# A minibinder interface with a GCN5 family acetyltransferase

The target was a GCN5 family acetyltransferase from Pseudomonadota.

Target sequence: MPLTVPQALEASHVLDGFDCGKPSLDDWLARHARQAQASGSAKTYVVCDGPRIVGYYSLTVGQIDTLEAPDRIRKGMGAYPIPVVILARMAVARQDQGRGIGVGLLQDAIRRTLVIAEQAGVRALLTHPIDEDASRFYLRFGFAASPAREQQLLLLLKDARRLLVAPPSAGGRTL

Starting minibinder: QHNLREGIDLNGNKEFQLKVAKELKKITAARYDRLKKAGTEDAKFIMEFLSMFYKNYDAIEKELQ

Predicted complex (target, then binder):
Amino acid sequence: MPLTVPQALEASHVLDGFDCGKPSLDDWLARHARQAQASGSAKTYVVCDGPRIVGYYSLTVGQIDTLEAPDRIRKGMGAYPIPVVILARMAVARQDQGRGIGVGLLQDAIRRTLVIAEQAGVRALLTHPIDEDASRFYLRFGFAASPAREQQLLLLLKDARRLLVAPPSAGGRTL
Amino acid sequence: QHNLREGIDLNGNKEFQLKVAKELKKITAARYDRLKKAGTEDAKFIMEFLSMFYKNYDAIEKELQ
């Protein structure tokens, strides 16, 4: 059976048993994702293999001030804070890691961010990597460290279109 | 030196940050209402995130009042 495209979390999805190897990400999906979806505090998208969730990511929103942004994102900005979409969480089931699912999840998150960008004035996709492996993964895709915050990575949306034009390489990658 | 925060430096600038939050709420609500009339699937998707932005700006406003 082919994997599903990333789709919005729904009541019919089975959340129990997801194991990506990071308990905080497993617990959040199992215990908080559905309530966040209902309240609109975060929007979760899942990839399934039949009834089983093999990966997910969640989006929320925020802003950063101009002093926290890399120089490239500050160009042309006024005094107003920079609206961002936040890739709050991303995880792939342990047994499905190394299949390029993480790349597919990230590309879908970028695509969704681009859809809202003009209407919401969004200039970047922001993430706070959970660990060093996650950080290296994001850096390969053009995320850059914030000048003010070491654990904050930003992808400028003008750069992001290149990621959607070139298909990802699936071989040998994790997440 | 103080820690940087969301938006512009908030020390001595609370009135400006409040004005900005109120302005962004109004702009976001207007964009939401425009897209509501369109009724397309893309509009519905964008409206979800505009709602999230509106709630974020509203929370900032309440924090600063």
């Amino acid at each position: 059976m082919p994997l599903t495209v990333p789709q919005a979390l729904e009541a019919s999805h089975v959340l129990d048993g997801f194991d990506c190897g990071k308990p905080s990400l497993d617990d959040w999906l199992a215990r908080h994702a559905r309530q966040a979806q209902a309240s609109g505090s975060a929007k979760t998208y899942v990839v399934c293999d039949g009834p089983r969730i093999v990966g997910y990511y969640s989006l929320t929103v925020g802003q950063i001030d101009t002093l926290e942004a890399p120089d490239r994102i500050r160009k042309g900005m006024g005094a107003y804070p920079i609206p961002v979409v936040i890739l709050a969480r991303m995880a792939v089931a342990r047994q499905d890691q190394g299949r390029g699912i993480g790349v597919g999840l990230l590309q879908d998150a970028i695509r969704r961010t681009l859809v809202i960008a003009e209407q919401a004035g969004v200039r970047a996709l922001l993430t706070h990597p959970i660990d060093e492996d996650a950080s290296r993964f994001y850096l390969r895709f053009g995320f850059a460290a914030s000048p003010a915050r070491e654990q904050q990575l930003l992808l400028l949306l003008k750069d992001a279109r290149r990621l959607l034009v070139a298909p990802p390489s699936a071989g040998g990658r994790t997440l | 030196q103080h820690n940087l925060r969301e938006g512009i430096d908030l020390n001595g600038n609370k009135e400006f940050q409040l004005k900005v939050a109120k302005e962004l709420k109004k702009i976001t609500a207007a964009r939401y209402d425009r897209l509501k009339k369109a009724g397309t699937e893309d509009a519905k998707f964008i409206m979800e995130f505009l709602s999230m932005f509106y709630k974020n700006y509203d929370a900032i406003e309440k924090e600063l009042q």

All structures and outcomes described here were predicted by a model, and none was measured in an experiment.

## Helix 2 and its surroundings

Ile46Met, in the binder's helix 2, was predicted to bind more weakly than the starting design. Ile46 had rested against the target's Val115, Ile116 and Gln119, and with methionine the binder could not be placed reliably. Both side chains are hydrophobic, which suggested that isoleucine's compact, branched shape mattered too. The starting sequence remained the working design.

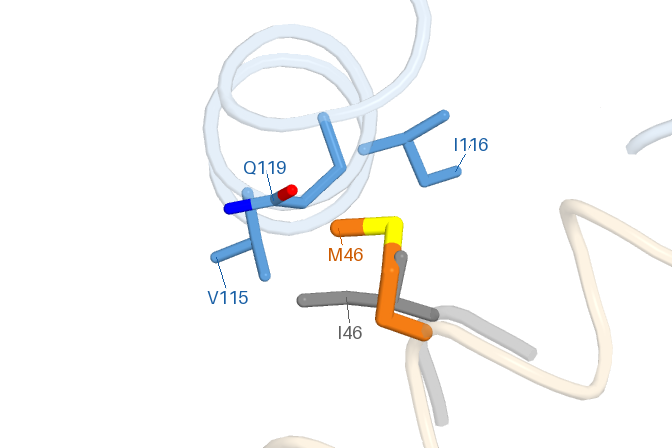
Ile46Met beside the target's Val115, Ile116 and Gln119, with the old side chain in gray, the new one in orange and target residues in blue. Here and below, any dashes link polar atoms that lie close in one sampled model; the text counts only contacts that most of the models share.

Tyr57Ser, farther along helix 2, was predicted to be harmful. The tyrosine had only grazed the target's Gln63 and Pro83, yet the variant had no convincing binding mode. Such light contacts did not explain the loss, although the ring may have supported the binder's own fold.

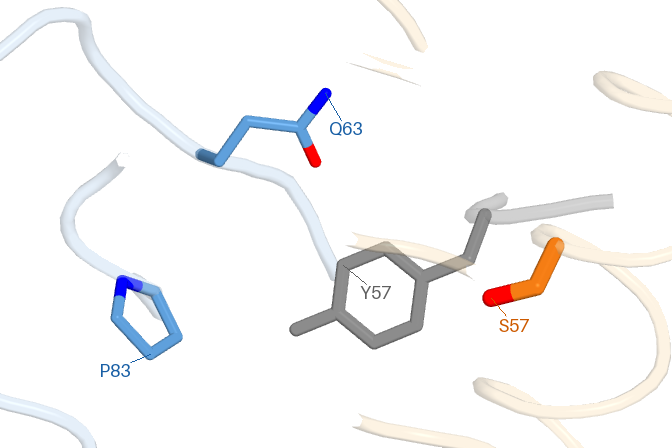
Tyr57Ser near the target's Gln63 and Pro83.

With Ile46Ser, predicted binding was weaker. No dependable complex emerged once isoleucine's packing against the target's Val115, Ile116 and Gln119 was removed. A small, polar serine was probably a poor cover for this largely nonpolar patch of helix.

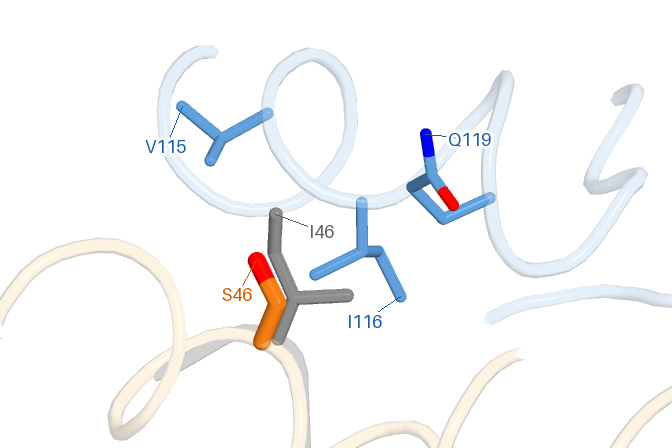
Ile46Ser overlaid on the working design's pose, with the target's Val115, Ile116 and Gln119.

The helix 1 substitution Leu24Glu was predicted to be harmful. Leucine had made only marginal contact with the target's Tyr80, and the variant's position was uncertain. A charge in nonpolar surroundings may have been costly, either at the interface or within the binder.

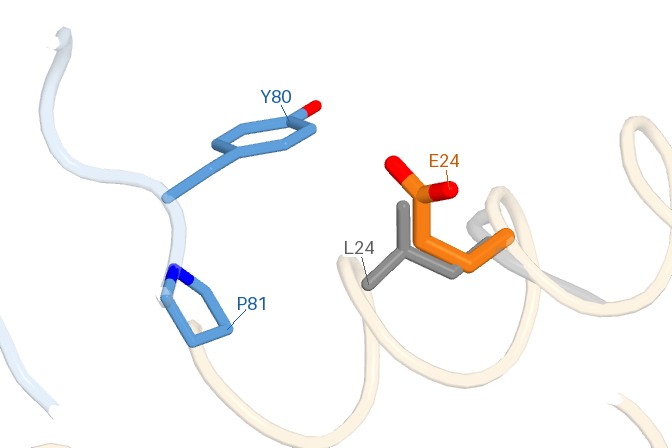
Leu24Glu overlaid on the working design's pose, near the target's Tyr80 and Pro81.

Leu4Ser, in the binder's N-terminal loop, was predicted to be harmless but brought no gain and was not kept. Leucine had brushed the target's Leu67, while serine made no persistent contact. That peripheral touch apparently contributed little.

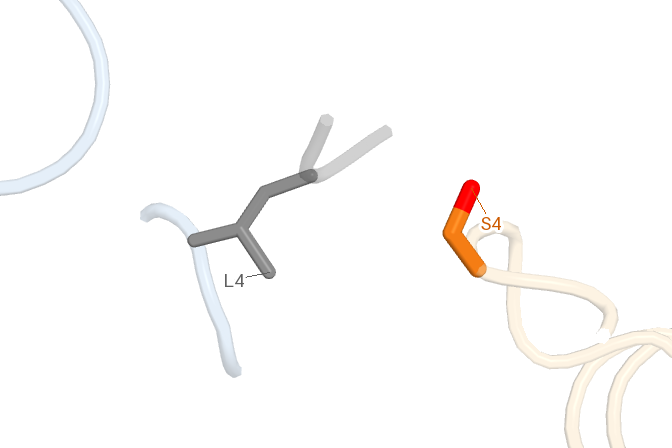
Leu4Ser with the earlier binder overlaid on the new pose and no target residue near enough to draw.

The Leu35Thr variant, altered in helix 1, was predicted to bind more weakly. Leu35 had lain against the target's Gln119, and with threonine the binder had no well-defined placement. Threonine is shorter and less favorable in a helix, so it may have cost reach or helical stability. The working design was still the starting sequence.

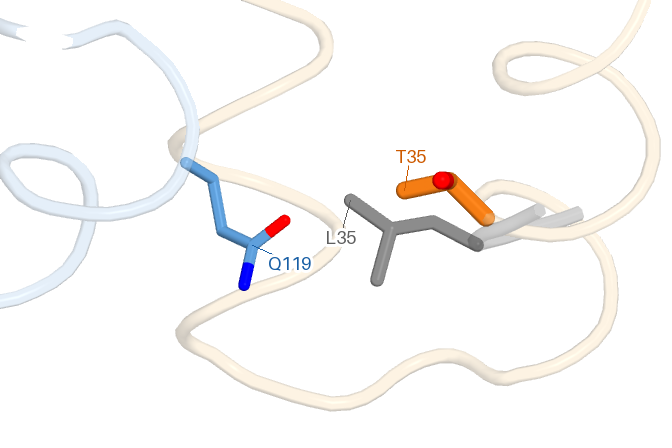
Leu35Thr overlaid on the working design's pose, next to the target's Gln119.

## The hydrophobic face of helix 2

Phe45Leu was predicted to bind more tightly and became the working design. Like the phenylalanine before it, leucine sat against the target's Arg112, Val115 and Ile116, and the binder's Asp42 gained a contact with Val115. The smaller hydrophobic side chain may have let this end of helix 2 settle more comfortably against the target helix.

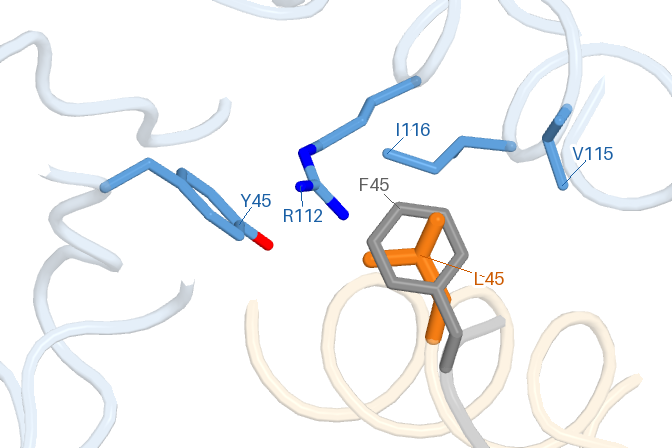
Phe45Leu among the target's Tyr45, Arg112, Val115 and Ile116.

Phe49Asn was predicted to bind far more weakly than this new working design. In the middle of helix 2, the ring had packed against the target's Lys43, Leu59, Val61 and Ile116, bridging strands and helix. The variant gave no trustworthy complex, probably because a small polar amide could not replace that broad nonpolar surface.

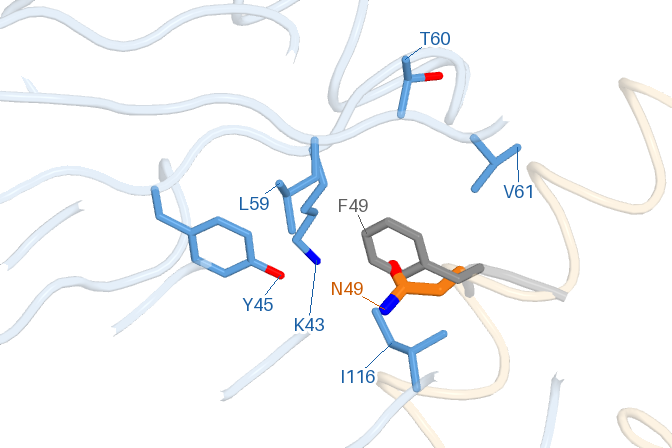
Phe49Asn overlaid on the working design's pose, with target residues including Lys43, Leu59, Val61 and Ile116.

Ile46Thr was predicted to be very harmful. In the working design, Ile46 contacted the target's Val115 and Gln119, whereas the variant could not be positioned with confidence. Threonine keeps the branching but is smaller and more polar. Together with methionine and serine, it suggested that this site needed both the shape and the hydrophobicity of isoleucine.

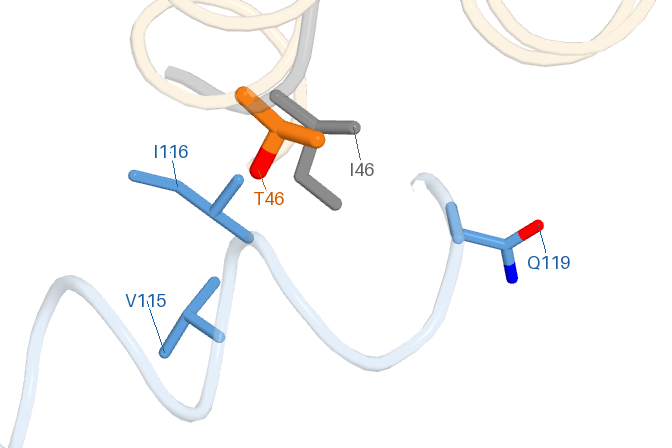
Ile46Thr overlaid on the working design's pose, beside the target's Val115, Ile116 and Gln119.

Predicted binding was much weaker with Phe53Asn. One helical turn beyond the binder's Phe49, this ring had nestled among the target's Val61, Pro83 and Val122, and without it the binding mode was unresolved. Those side chains offer no hydrogen-bond partners, so burying an amide there was likely unfavorable.

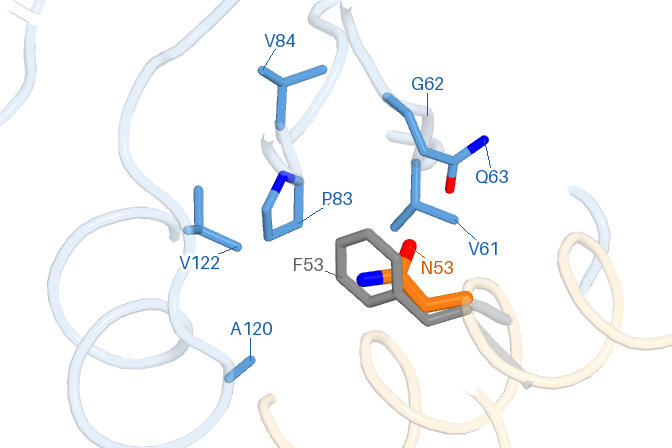
Phe53Asn overlaid on the working design's pose, with target residues including Val61, Pro83 and Val122.

Tyr57Phe left predicted binding essentially unchanged and was not carried forward. Tyrosine had skimmed the target's Gln63 and Pro83, while phenylalanine skimmed only Gln63, to which the binder's Asn56 gained a hydrogen bond. Set beside the serine variant, this implied that the ring was useful and its hydroxyl dispensable.

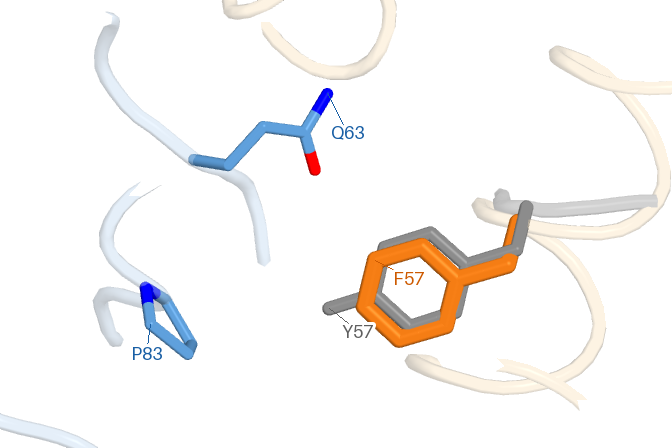
Tyr57Phe beside the target's Gln63 and Pro83.

The Phe49Ile substitution was predicted to be strongly harmful. Where phenylalanine had covered the target's Lys43, Leu59, Val61 and Ile116, isoleucine yielded no reliable arrangement. Hydrophobicity alone seemed insufficient here, perhaps because a branched aliphatic side chain lacks the ring's reach and flat face.

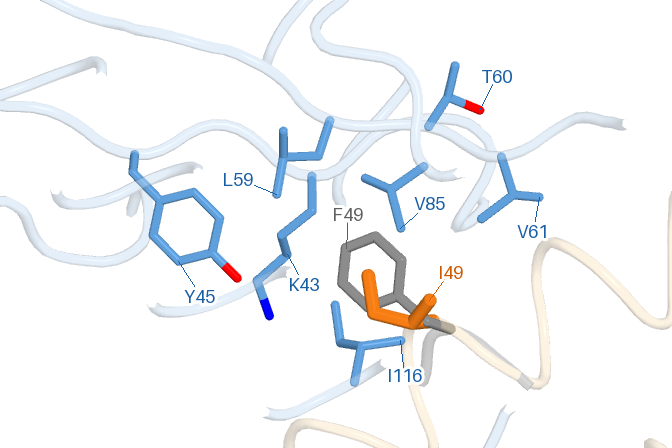
Phe49Ile overlaid on the working design's pose, with target residues including Lys43, Leu59, Val61 and Ile116.

Phe49Val was predicted to bind far more weakly. The binder was modelled in a different pose, with valine against the target's Arg99 and Ile101 instead of the site formed by Lys43, Leu59, Val61 and Ile116. The move more likely reflected a lost anchor than a useful second site, since asparagine, isoleucine and valine had all removed the same large ring.

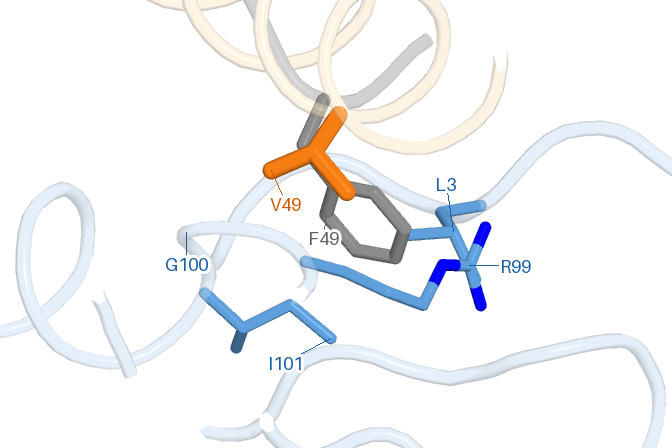
Phe49Val with the earlier binder overlaid on the new pose, near the target's Leu3, Arg99, Gly100 and Ile101.

For Phe53Ala, the prediction was much weaker binding. The ring that had met the target's Val61, Pro83 and Val122 was gone, and the variant's placement was doubtful. Because nonpolar alanine and polar asparagine both fared badly, lost packing volume was the simplest shared explanation.

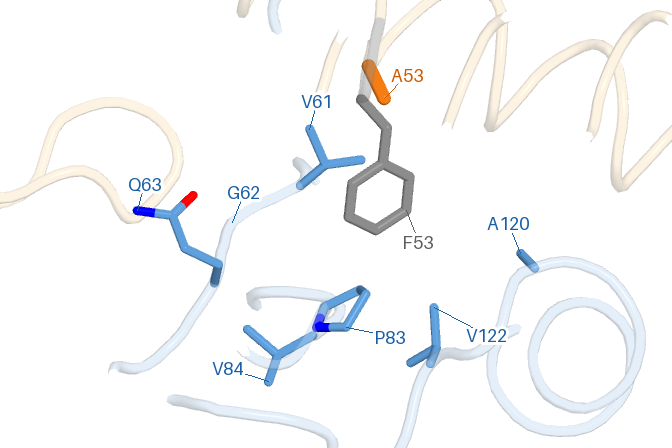
Phe53Ala among target residues including Val61, Pro83 and Val122.

## Helix 1 and the N-terminal loop

Arg31Leu, in helix 1, was predicted to be severely harmful. In the working design, the arginine had donated a hydrogen bond to the backbone of the target's Ala120, at the end of a helix. Leucine's side chain cannot do this, and no credible complex was obtained. Exposed carbonyls at a helix's C-terminal end suit a positive donor, so Arg31 may have helped hold the binder in register.

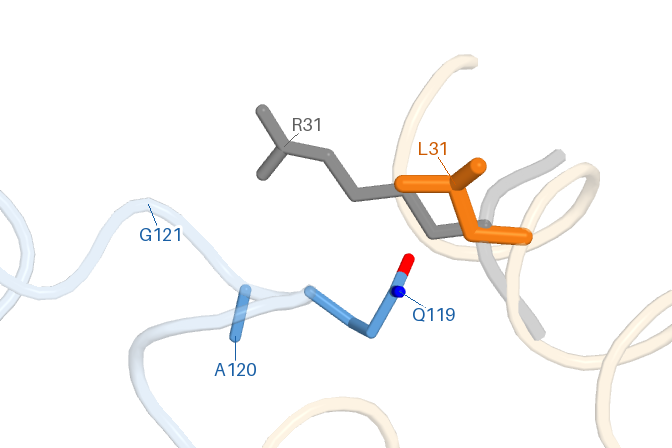
Arg31Leu overlaid on the working design's pose, by the target's Gln119, Ala120 and Gly121.

Ile8Phe, in the N-terminal loop, was predicted to bind far more tightly and joined Phe45Leu in the working design. Isoleucine had scarcely reached the target's Gln63 and Pro81, whereas phenylalanine packed against both. The binder's Glu6 also gained a backbone hydrogen bond to the target's Gln63 and a salt bridge with its Arg149. Aromatic rings stack well on proline, and this one may have secured the loop so that its neighbors could engage.

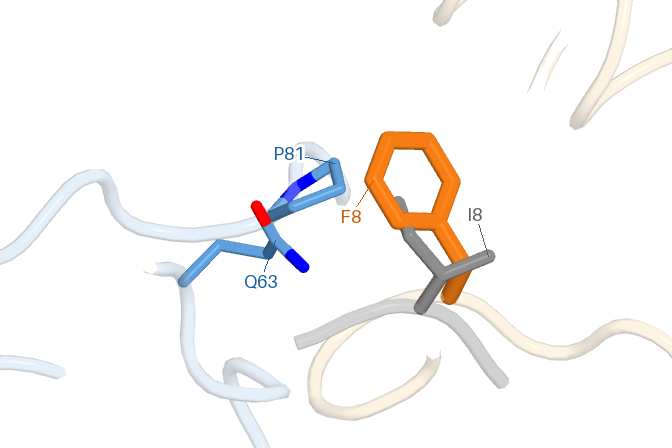
Ile8Phe next to the target's Gln63 and Pro81.

Asn11Gly, in the same loop, was predicted to be helpful and was carried forward. Asparagine had made no lasting target contact, and glycine only brushed the target's Asp65. Nearby, however, the binder's Leu10 gained a backbone hydrogen bond to Asp65 and packing against the target's Pro81, while the binder's Phe16 met the target's Ala79. Glycine's wider range of backbone angles may have allowed a turn that brought these residues into place.

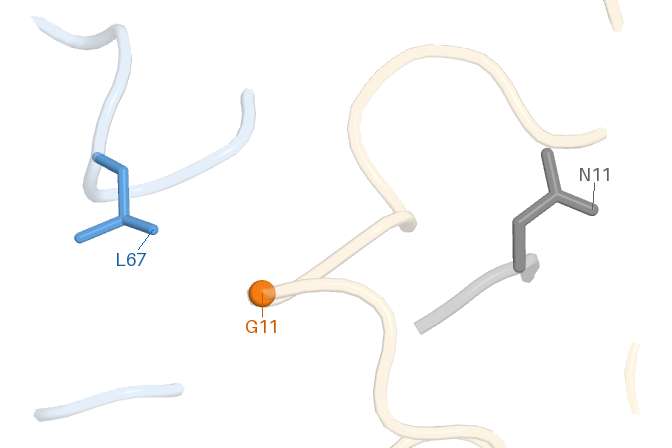
Asn11Gly with the earlier binder overlaid on the new pose, near the target's Leu67.

## The interface as a whole

The best design overall combined Ile8Phe, Asn11Gly and Phe45Leu. It was predicted to bind far more tightly than the starting design, and its interface was modelled with confidence.

Final minibinder: QHNLREGFDLGGNKEFQLKVAKELKKITAARYDRLKKAGTEDAKLIMEFLSMFYKNYDAIEKELQ

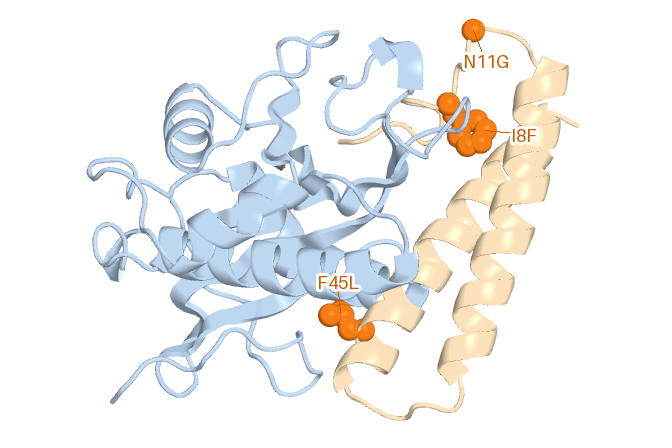
The final complex, with the target in pale blue, the binder in pale orange and the Ile8Phe, Asn11Gly and Phe45Leu substitutions as orange spheres.

The predictions favored a hydrophobic face on helix 2 with a particular shape at each position. Phenylalanine was preferred at binder position 49, against the target's Lys43, Leu59, Val61 and Ile116, and at 53, against Val61, Pro83 and Val122. Along the target helix bearing Val115, isoleucine did best at binder position 46 and leucine outdid phenylalanine at 45, so larger was not always better.

Around that core, the predictions favored a binder with arginine at 31 to bond to the target's backbone, leucine at 24 and 35, and an aromatic ring at 57. In the loop, they favored phenylalanine at 8, against the target's Gln63 and Pro81, and glycine at 11, while the side chain at 4 mattered little.

The changes to avoid, on these predictions, were smaller nonaromatic residues at 49, 53 or 57, a polar or unbranched residue at 46, a negative charge at 24, threonine at 35, and loss of the hydrogen-bond donor at 31.